A leucine on a helix of the target sits in the middle of the binding site, ringed by aromatic side chains from the starting nanobody. The target is a type II toxin-antitoxin system mRNA interferase toxin of the RelE/StbE family, from the Patescibacteria group. All structures and outcomes here are predictions from a computer model of the interface, and none is measured.

Target sequence: MKILYQNSFKKSYKKRFFNNKRLINIISLRIQQFNINPNDIQLRTHTLSGAKKGLRSLSVTGDIRIIFYYDQNDNAVFIDIGTHNQVY

Starting nanobody: QWQLVESGGGLVQAGGSLRLSCTASGFSISGKVMAWYRQTAGNEREWVAFIYDEAGIGYAKSVKGRFTISRDNAKNTVYLQMNSLKPEDTAVYYCATVRFSDKFKLEPDYWGQGTPVTVSS

In silico complex, binder last:
Amino acid sequence: MKILYQNSFKKSYKKRFFNNKRLINIISLRIQQFNINPNDIQLRTHTLSGAKKGLRSLSVTGDIRIIFYYDQNDNAVFIDIGTHNQVY
Amino acid sequence: QWQLVESGGGLVQAGGSLRLSCTASGFSISGKVMAWYRQTAGNEREWVAFIYDEAGIGYAKSVKGRFTISRDNAKNTVYLQMNSLKPEDTAVYYCATVRFSDKFKLEPDYWGQGTPVTVSS
């Protein structure tokens, strides 16, 4: 499984977290945990409903989430990152 | 001069426990991501666990539920509590400082000298 970072994810990451070294480290640690085991219970990965049906969410810390989907080649495509209010 | 010194390794029966320590000198571990790696003969070092703070802890699948990483910044020390040890846990265990690449990968930055652990059946 590969992780692909869409431009939308990169823009949200830079805009929301660029100057927060603690959160940058935690985001990086959670992405590494996801790469090793996407089903790690700490990540609380789940599918979304409503307007975001077909997408998935994983927890970074507190209310910060990464929004993603799996493409046809089983790559995880990261599309957004932010707090609950920012991504939902 | 930066040093990371691991201790607490040794010989233990399967099912037993060990607690490894890694003490830093010449720099502070506060604010750094610290990690444990291990290496079996003929293989590359493999990641075991990392710690940043209480929310920033992660484990390799093979050790999750059995190993616990912790830190004491006042003692400039990182710990690895290893329970329910198995023969496949036999390795040299290394402490490291870690940074993340722009692709969010763990990159070890500075290494300790290692402490050997042998788990007999």

That leucine is target Leu29. Numbering runs sequentially along each chain and follows no antibody scheme.

## Design 1: I57G

Binder Ile57, in CDR2, hydrogen bonds to target Gln33 through its backbone. With glycine here, computed binding is about unchanged, so the starting design stays. The bond survives, although binder Tyr52 loses touch with target Arg22. The isoleucine side chain probably contributes little.

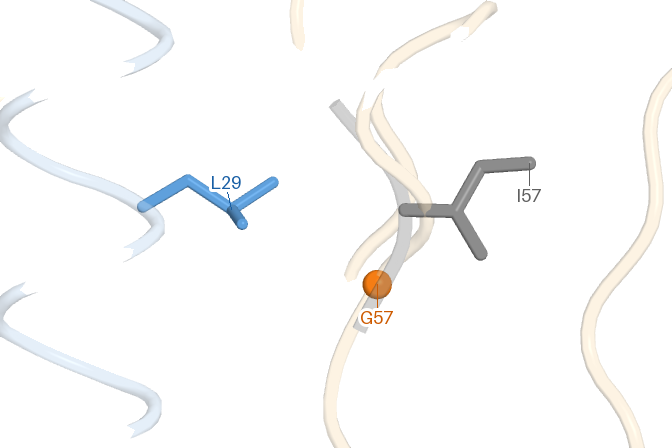
I57G near target Leu29, with the old side chain in gray, the new residue in orange and the target in blue. In every panel, a dashed line is a polar contact in that particular model; the text goes by what most predictions agree on, which may be fewer bonds.

## Design 2: L106Y

In CDR3, binder Leu106 rests against target Gln32. Tyrosine gives similar predicted affinity and is not kept. The ring touches Leu29 as well as Gln32, and the backbone of binder Ile57 gains hydrogen bonds to target Arg30 and Gln42. Binder Phe104 loses target Ser28, which may offset these additions.

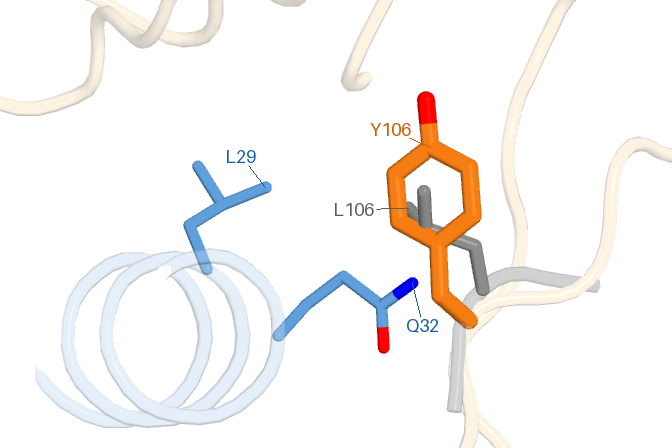
L106Y with target Leu29 and Gln32.

## Design 3: D53I

Binder Asp53, in CDR2, forms a salt bridge with target Arg22. Replacing it with isoleucine is a predicted loss. The model cannot place this variant with confidence, so the cause is uncertain: it could be the missing charge pair or a hydrophobic group in polar surroundings.

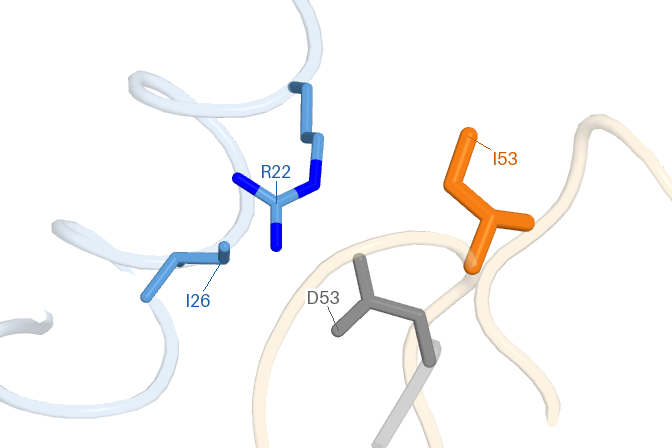
D53I laid onto the starting design's pose, beside target Arg22 and Ile26.

## Design 4: Y52W

Tyr52 of the binder's CDR2 lies across target Arg22, Asn25, Ile26 and Leu29. With tryptophan in its place, computed binding goes down. No reliable pose emerges, and the double ring may be too large for this space.

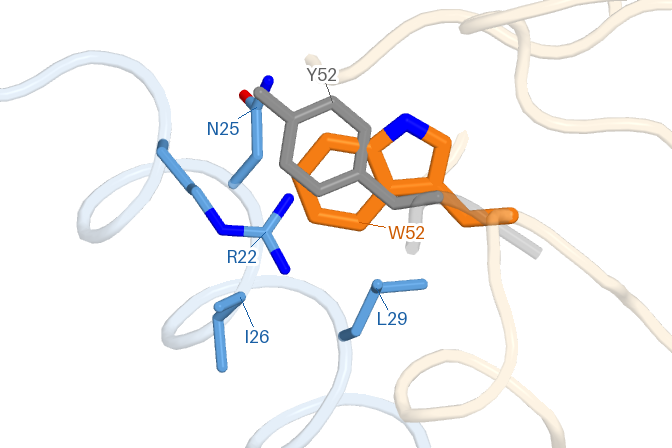
Y52W with target Arg22, Asn25, Ile26 and Leu29.

## Design 5: D53R

This mutation reverses the charge of binder Asp53, the partner of target Arg22. Predicted affinity holds about level, and aspartate stays. The new arginine packs against Arg22 despite their like charges. The salt bridge therefore looks dispensable, and isoleucine's problem is more plausibly its hydrophobicity.

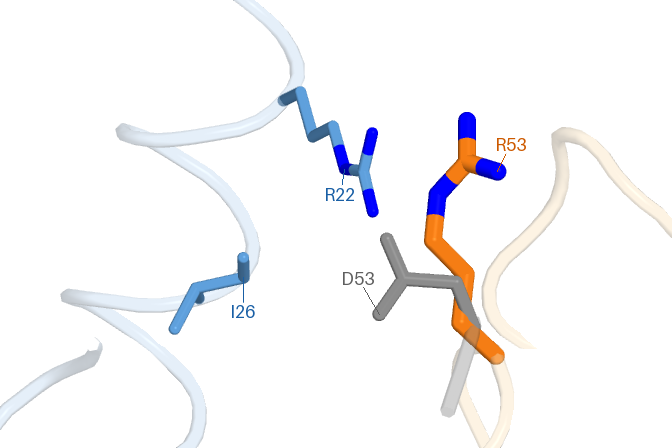
D53R beside target Arg22 and Ile26.

## Design 6: F50W

Binder Phe50, in CDR2, contacts target Leu29 and Gln32. The tryptophan variant is about as likely to bind, by the model, and is set aside. It keeps those contacts and extends to target Gln33 and Ile36. A larger ring seems to fit, but the contacts do not explain why it earns nothing.

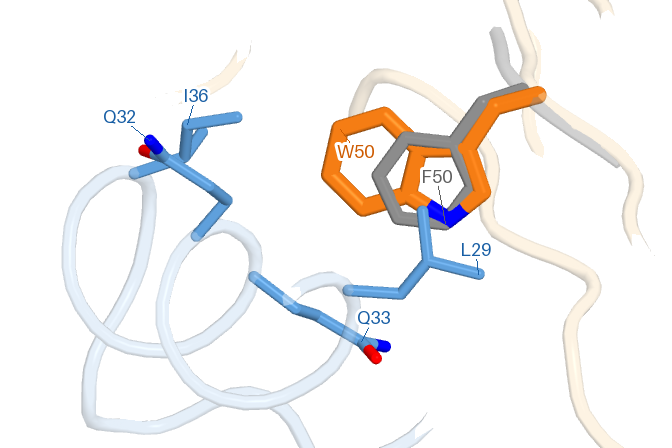
F50W with target Leu29, Gln32, Gln33 and Ile36.

## Design 7: G56D

Gly56, in the binder's CDR2, only grazes target Leu29 and Arg30. Predicted affinity is lower with aspartate. The bound arrangement is uncertain, but placing a carboxylate beside target Ile26 and Leu29 may cost more than any attraction to Arg30 repays.

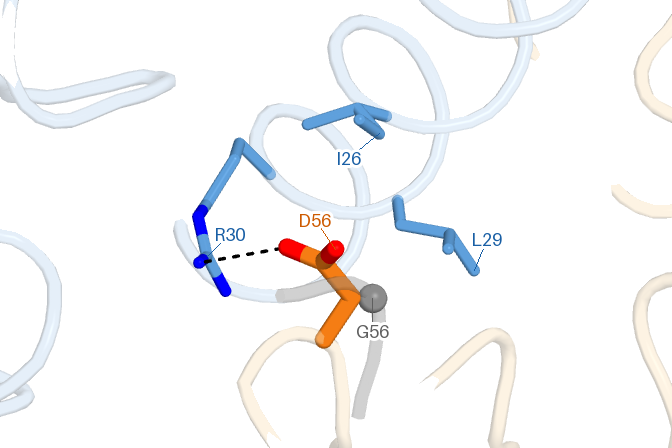
G56D near target Ile26, Leu29 and Arg30.

## Design 8: G58Y

Binder Gly58, also in CDR2, makes faint contact with target Gln33. Tyrosine here leaves the design less likely to bind, by the model. There is no dependable pose to inspect; perhaps the long, rigid ring cannot settle against the helix.

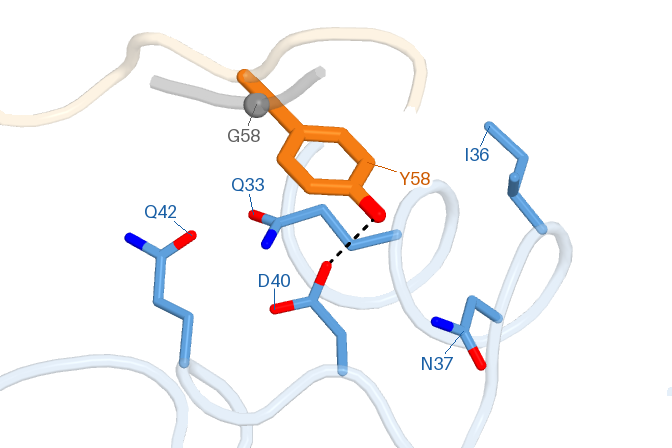
G58Y with target Gln33, Ile36, Asn37, Asp40 and Gln42.

## Design 9: F104L

Binder Phe104, in CDR3, nestles among target Tyr5, Phe9, Tyr13, Ser28 and Ile31. Computed binding drops when it becomes leucine, and the complex is no longer confidently modelled. Leucine is hydrophobic too, but this aromatic cluster probably favors a broad, flat ring.

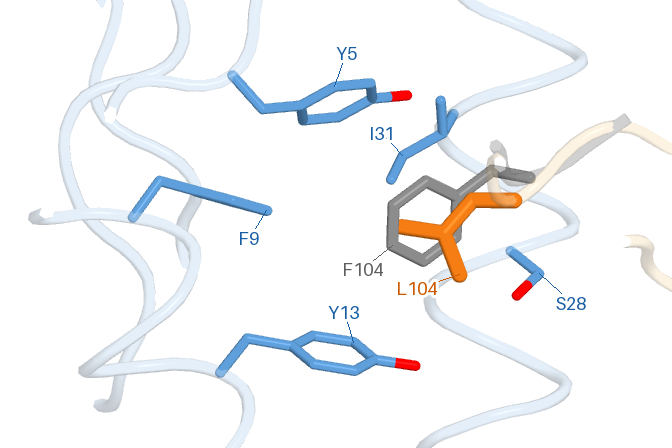
F104L among target Tyr5, Phe9, Tyr13, Ser28 and Ile31.

## Design 10: L106N

Asparagine replaces binder Leu106, which leans on target Gln32. The result is a predicted loss, with no trustworthy pose. Since leucine and tyrosine both serve, the position seems to need more nonpolar surface than a short amide offers.

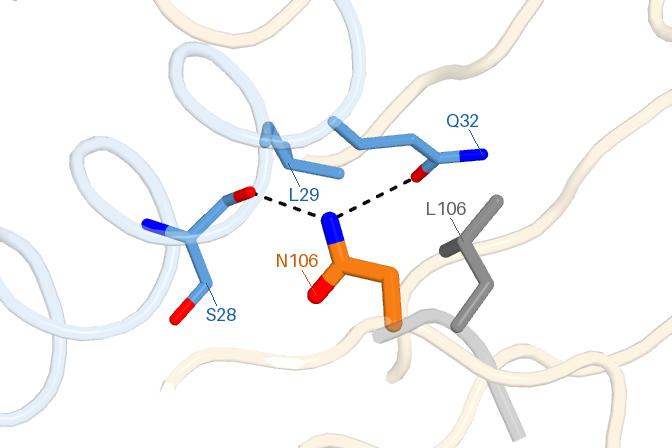
L106N with target Ser28, Leu29 and Gln32.

## Design 11: Y52L

Binder Tyr52, spanning the target helix from Arg22 to Leu29, shrinks to leucine. Computed binding hardly moves, and tyrosine is retained. Leu52 touches only target Leu29. The wider contacts of tyrosine appear optional, which fits excess bulk as the trouble with tryptophan.

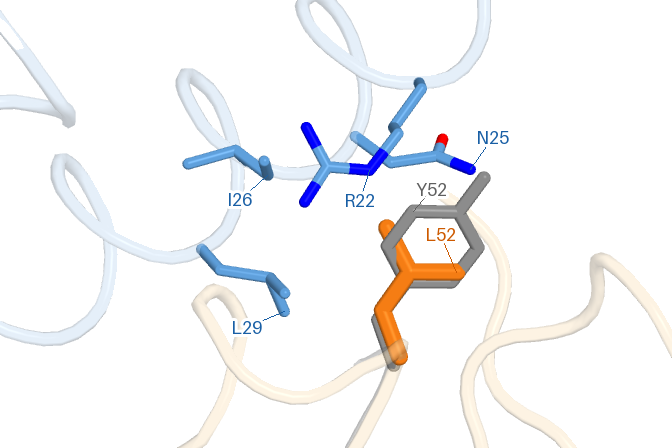
Y52L with target Arg22, Asn25, Ile26 and Leu29.

## Design 12: D53F

Phenylalanine takes the place of binder Asp53, removing its charge pairing with target Arg22. Predicted affinity is lower, and the model finds no convincing placement. Both hydrophobic substitutions lose ground while either charge is tolerated, suggesting a position that prefers a water-friendly side chain.

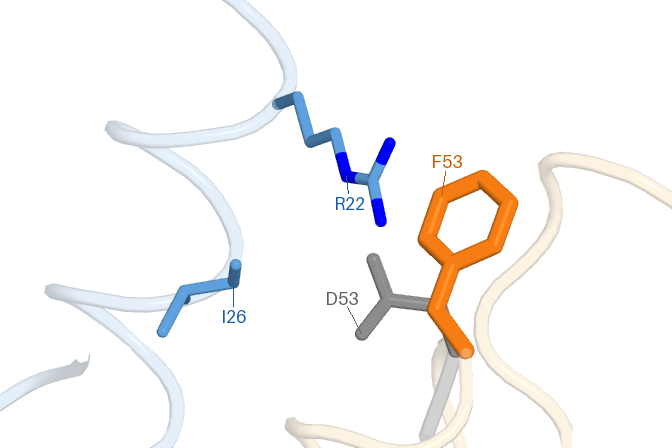
D53F beside target Arg22 and Ile26.

## Design 13: F50Y

This mutation adds a hydroxyl to binder Phe50, which sits on target Leu29 and Gln32. By the model, the design is less likely to bind, and its pose is unresolved. Size alone is an unlikely cause, given that tryptophan fits. The hydroxyl may be buried without a hydrogen bond partner.

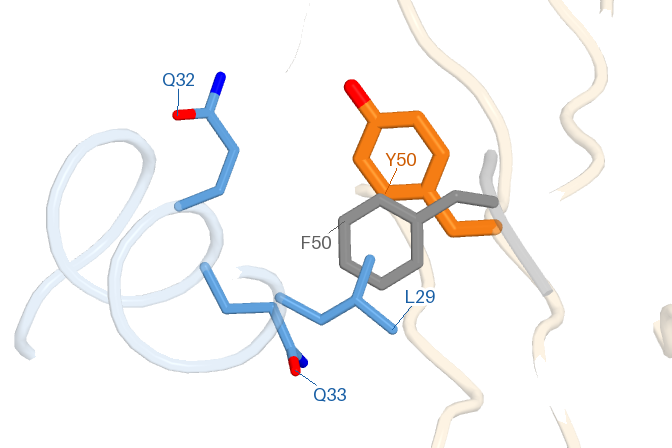
F50Y with target Leu29, Gln32 and Gln33.

## Design 14: G58L

Binder Gly58, just brushing target Gln33, becomes leucine. The predicted gain is large, and this replaces the start as the best design so far.

Leu58 packs against target Leu29, Gln32 and Gln33, and the pose shifts. The backbone of binder Gly31 now hydrogen bonds to target Asn25, while binder Phe100 trades target Leu29 for Tyr13 and Ile24. Binder Asp53 loses its salt bridge, and binder Phe104 leaves target Ser28. Leucine plausibly fills a gap that glycine leaves open and tyrosine fits poorly, though the reseating may supply part of the gain.

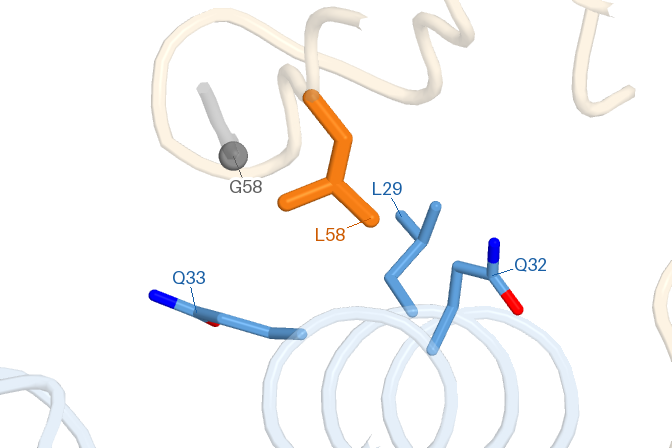
G58L with target Leu29, Gln32 and Gln33.

## Design 15: L58H

Histidine replaces the new binder Leu58 against target Leu29, Gln32 and Gln33. Computed binding falls sharply relative to the G58L design, so leucine stays. The variant has no reliable pose. Taken with tyrosine, it suggests that this spot suits a flexible aliphatic group better than a ring bearing polar atoms.

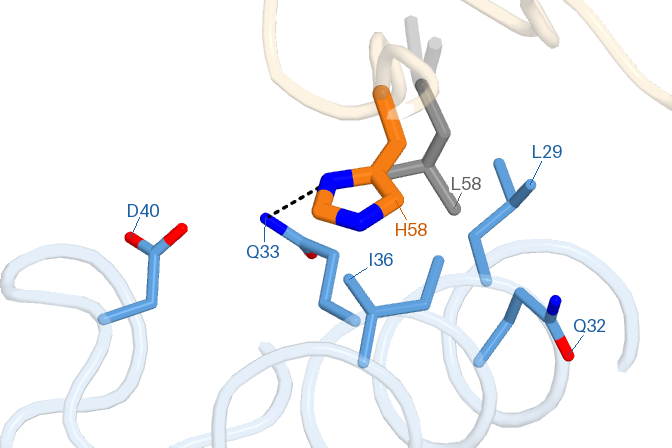
L58H with target Leu29, Gln32, Gln33, Ile36 and Asp40.

## Design 16: F104I

In the G58L design, binder Phe104 contacts target Tyr5, Phe9, Lys10 and Tyr13. Isoleucine here brings a large predicted loss and leaves the placement uncertain. As with leucine, an aliphatic side chain apparently cannot reproduce the ring's fit among the target's aromatics.

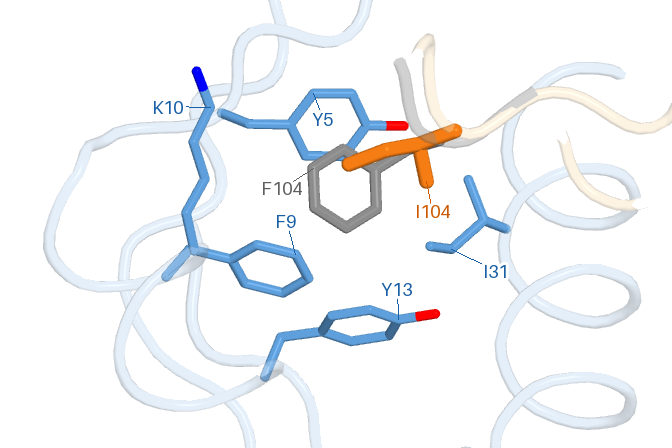
F104I among target Tyr5, Phe9, Lys10, Tyr13 and Ile31.

## Design 17: G56L

Binder Gly56, which now scarcely reaches target Leu29, is changed to leucine. Predicted affinity is much higher, and the best design so far now carries both G56L and G58L. Leu56 lies against target Ile26, Leu29 and Arg30, and binder Val33 also gains contact with Leu29. Those aliphatic target residues and the hydrocarbon stem of Arg30 likely form a nonpolar patch, which would also explain the loss with aspartate.

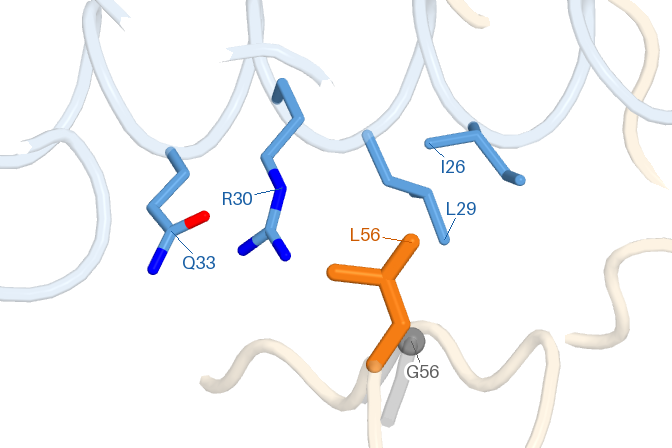
G56L with target Ile26, Leu29, Arg30 and Gln33.

## Design 18: F100M

Binder Phe100, in CDR3, is surrounded by target Tyr13, Ile24, Ser28 and Ile31. With methionine, computed binding goes down from the best design so far, and phenylalanine stays. Met100 loses Ile31 but holds the rest, while binder Tyr52 picks up target Leu29. The slimmer, more mobile chain probably fills the hollow less well.

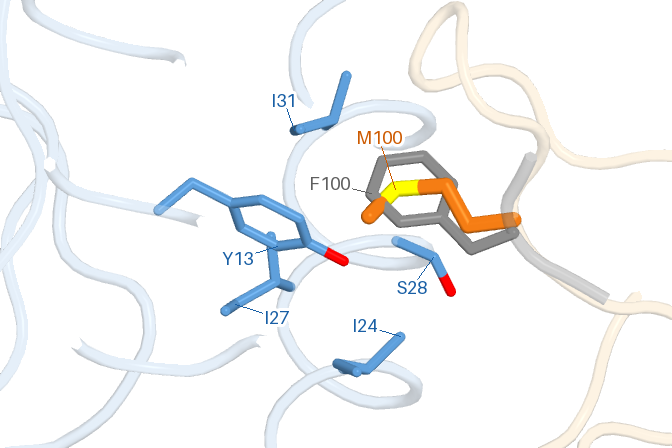
F100M among target Tyr13, Ile24, Ile27, Ser28 and Ile31.

## Design 19: V33L

Val33, in the binder's CDR1, touches target Asn25 and Leu29. Lengthening it to leucine lowers predicted affinity, and the mutation is dropped. Leu33 keeps only Leu29. The hydrogen bond from binder Gly31 to Asn25 disappears, as do the contacts of binder Phe50 with target Gln32 and binder Tyr52 with target Ile26. Binder Tyr52 and Asp53 regain target Arg22. The extra bulk may nudge neighboring loops out of position.

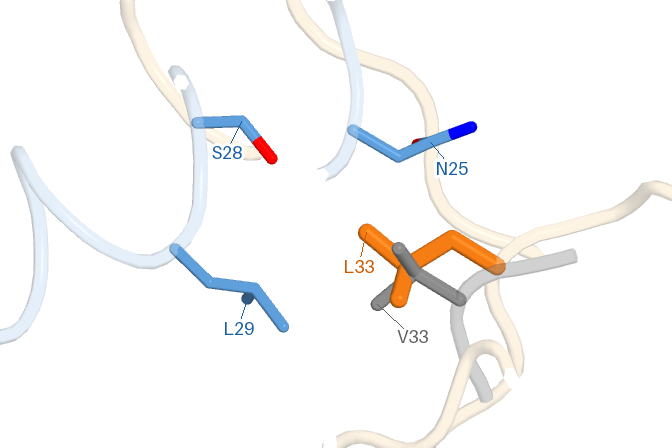
V33L with target Asn25, Ser28 and Leu29.

## The resulting design

The best design overall is design 17, with G56L and G58L. By the model, it is far more likely to bind than the start, and its interface is predicted with confidence.

Final sequence: QWQLVESGGGLVQAGGSLRLSCTASGFSISGKVMAWYRQTAGNEREWVAFIYDEALILYAKSVKGRFTISRDNAKNTVYLQMNSLKPEDTAVYYCATVRFSDKFKLEPDYWGQGTPVTVSS

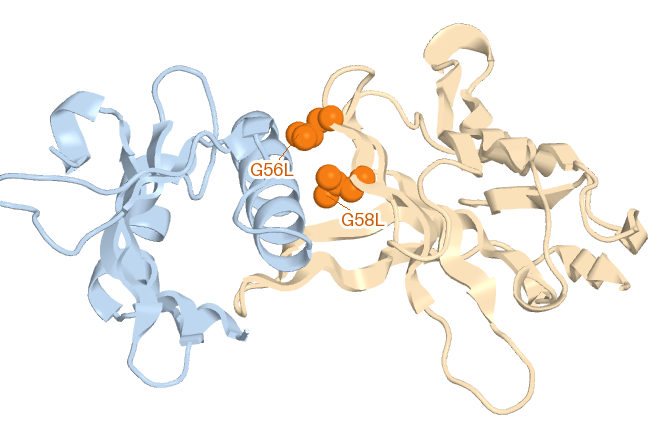
The whole final complex, with the target in pale blue, the binder in pale orange and the G56L and G58L side chains as orange spheres.

## What the predictions favor

The predictions favor a binder that covers the helix around target Leu29 with nonpolar side chains. Leucines at binder positions 56 and 58 each bring a large predicted gain, and together they span target Ile26 to Ile36. In CDR3, phenylalanine is preferred at 100, against target Tyr13, Ile24 and Ile31, and at 104, against target Tyr5, Phe9 and Tyr13.

Supporting binder positions allow some choice: phenylalanine or tryptophan at 50, tyrosine or leucine at 52 and 106, and either aspartate or arginine at 53. Valine is favored over leucine at 33. Framework Trp47 touches target Ile36 but is untested.

By the model, the binder should avoid aspartate at 56, tyrosine or histidine at 58, a ring hydroxyl at 50, a short amide at 106, hydrophobic groups at 53, added bulk at 33 or 52, and loss of the aromatic ring at 100 or 104.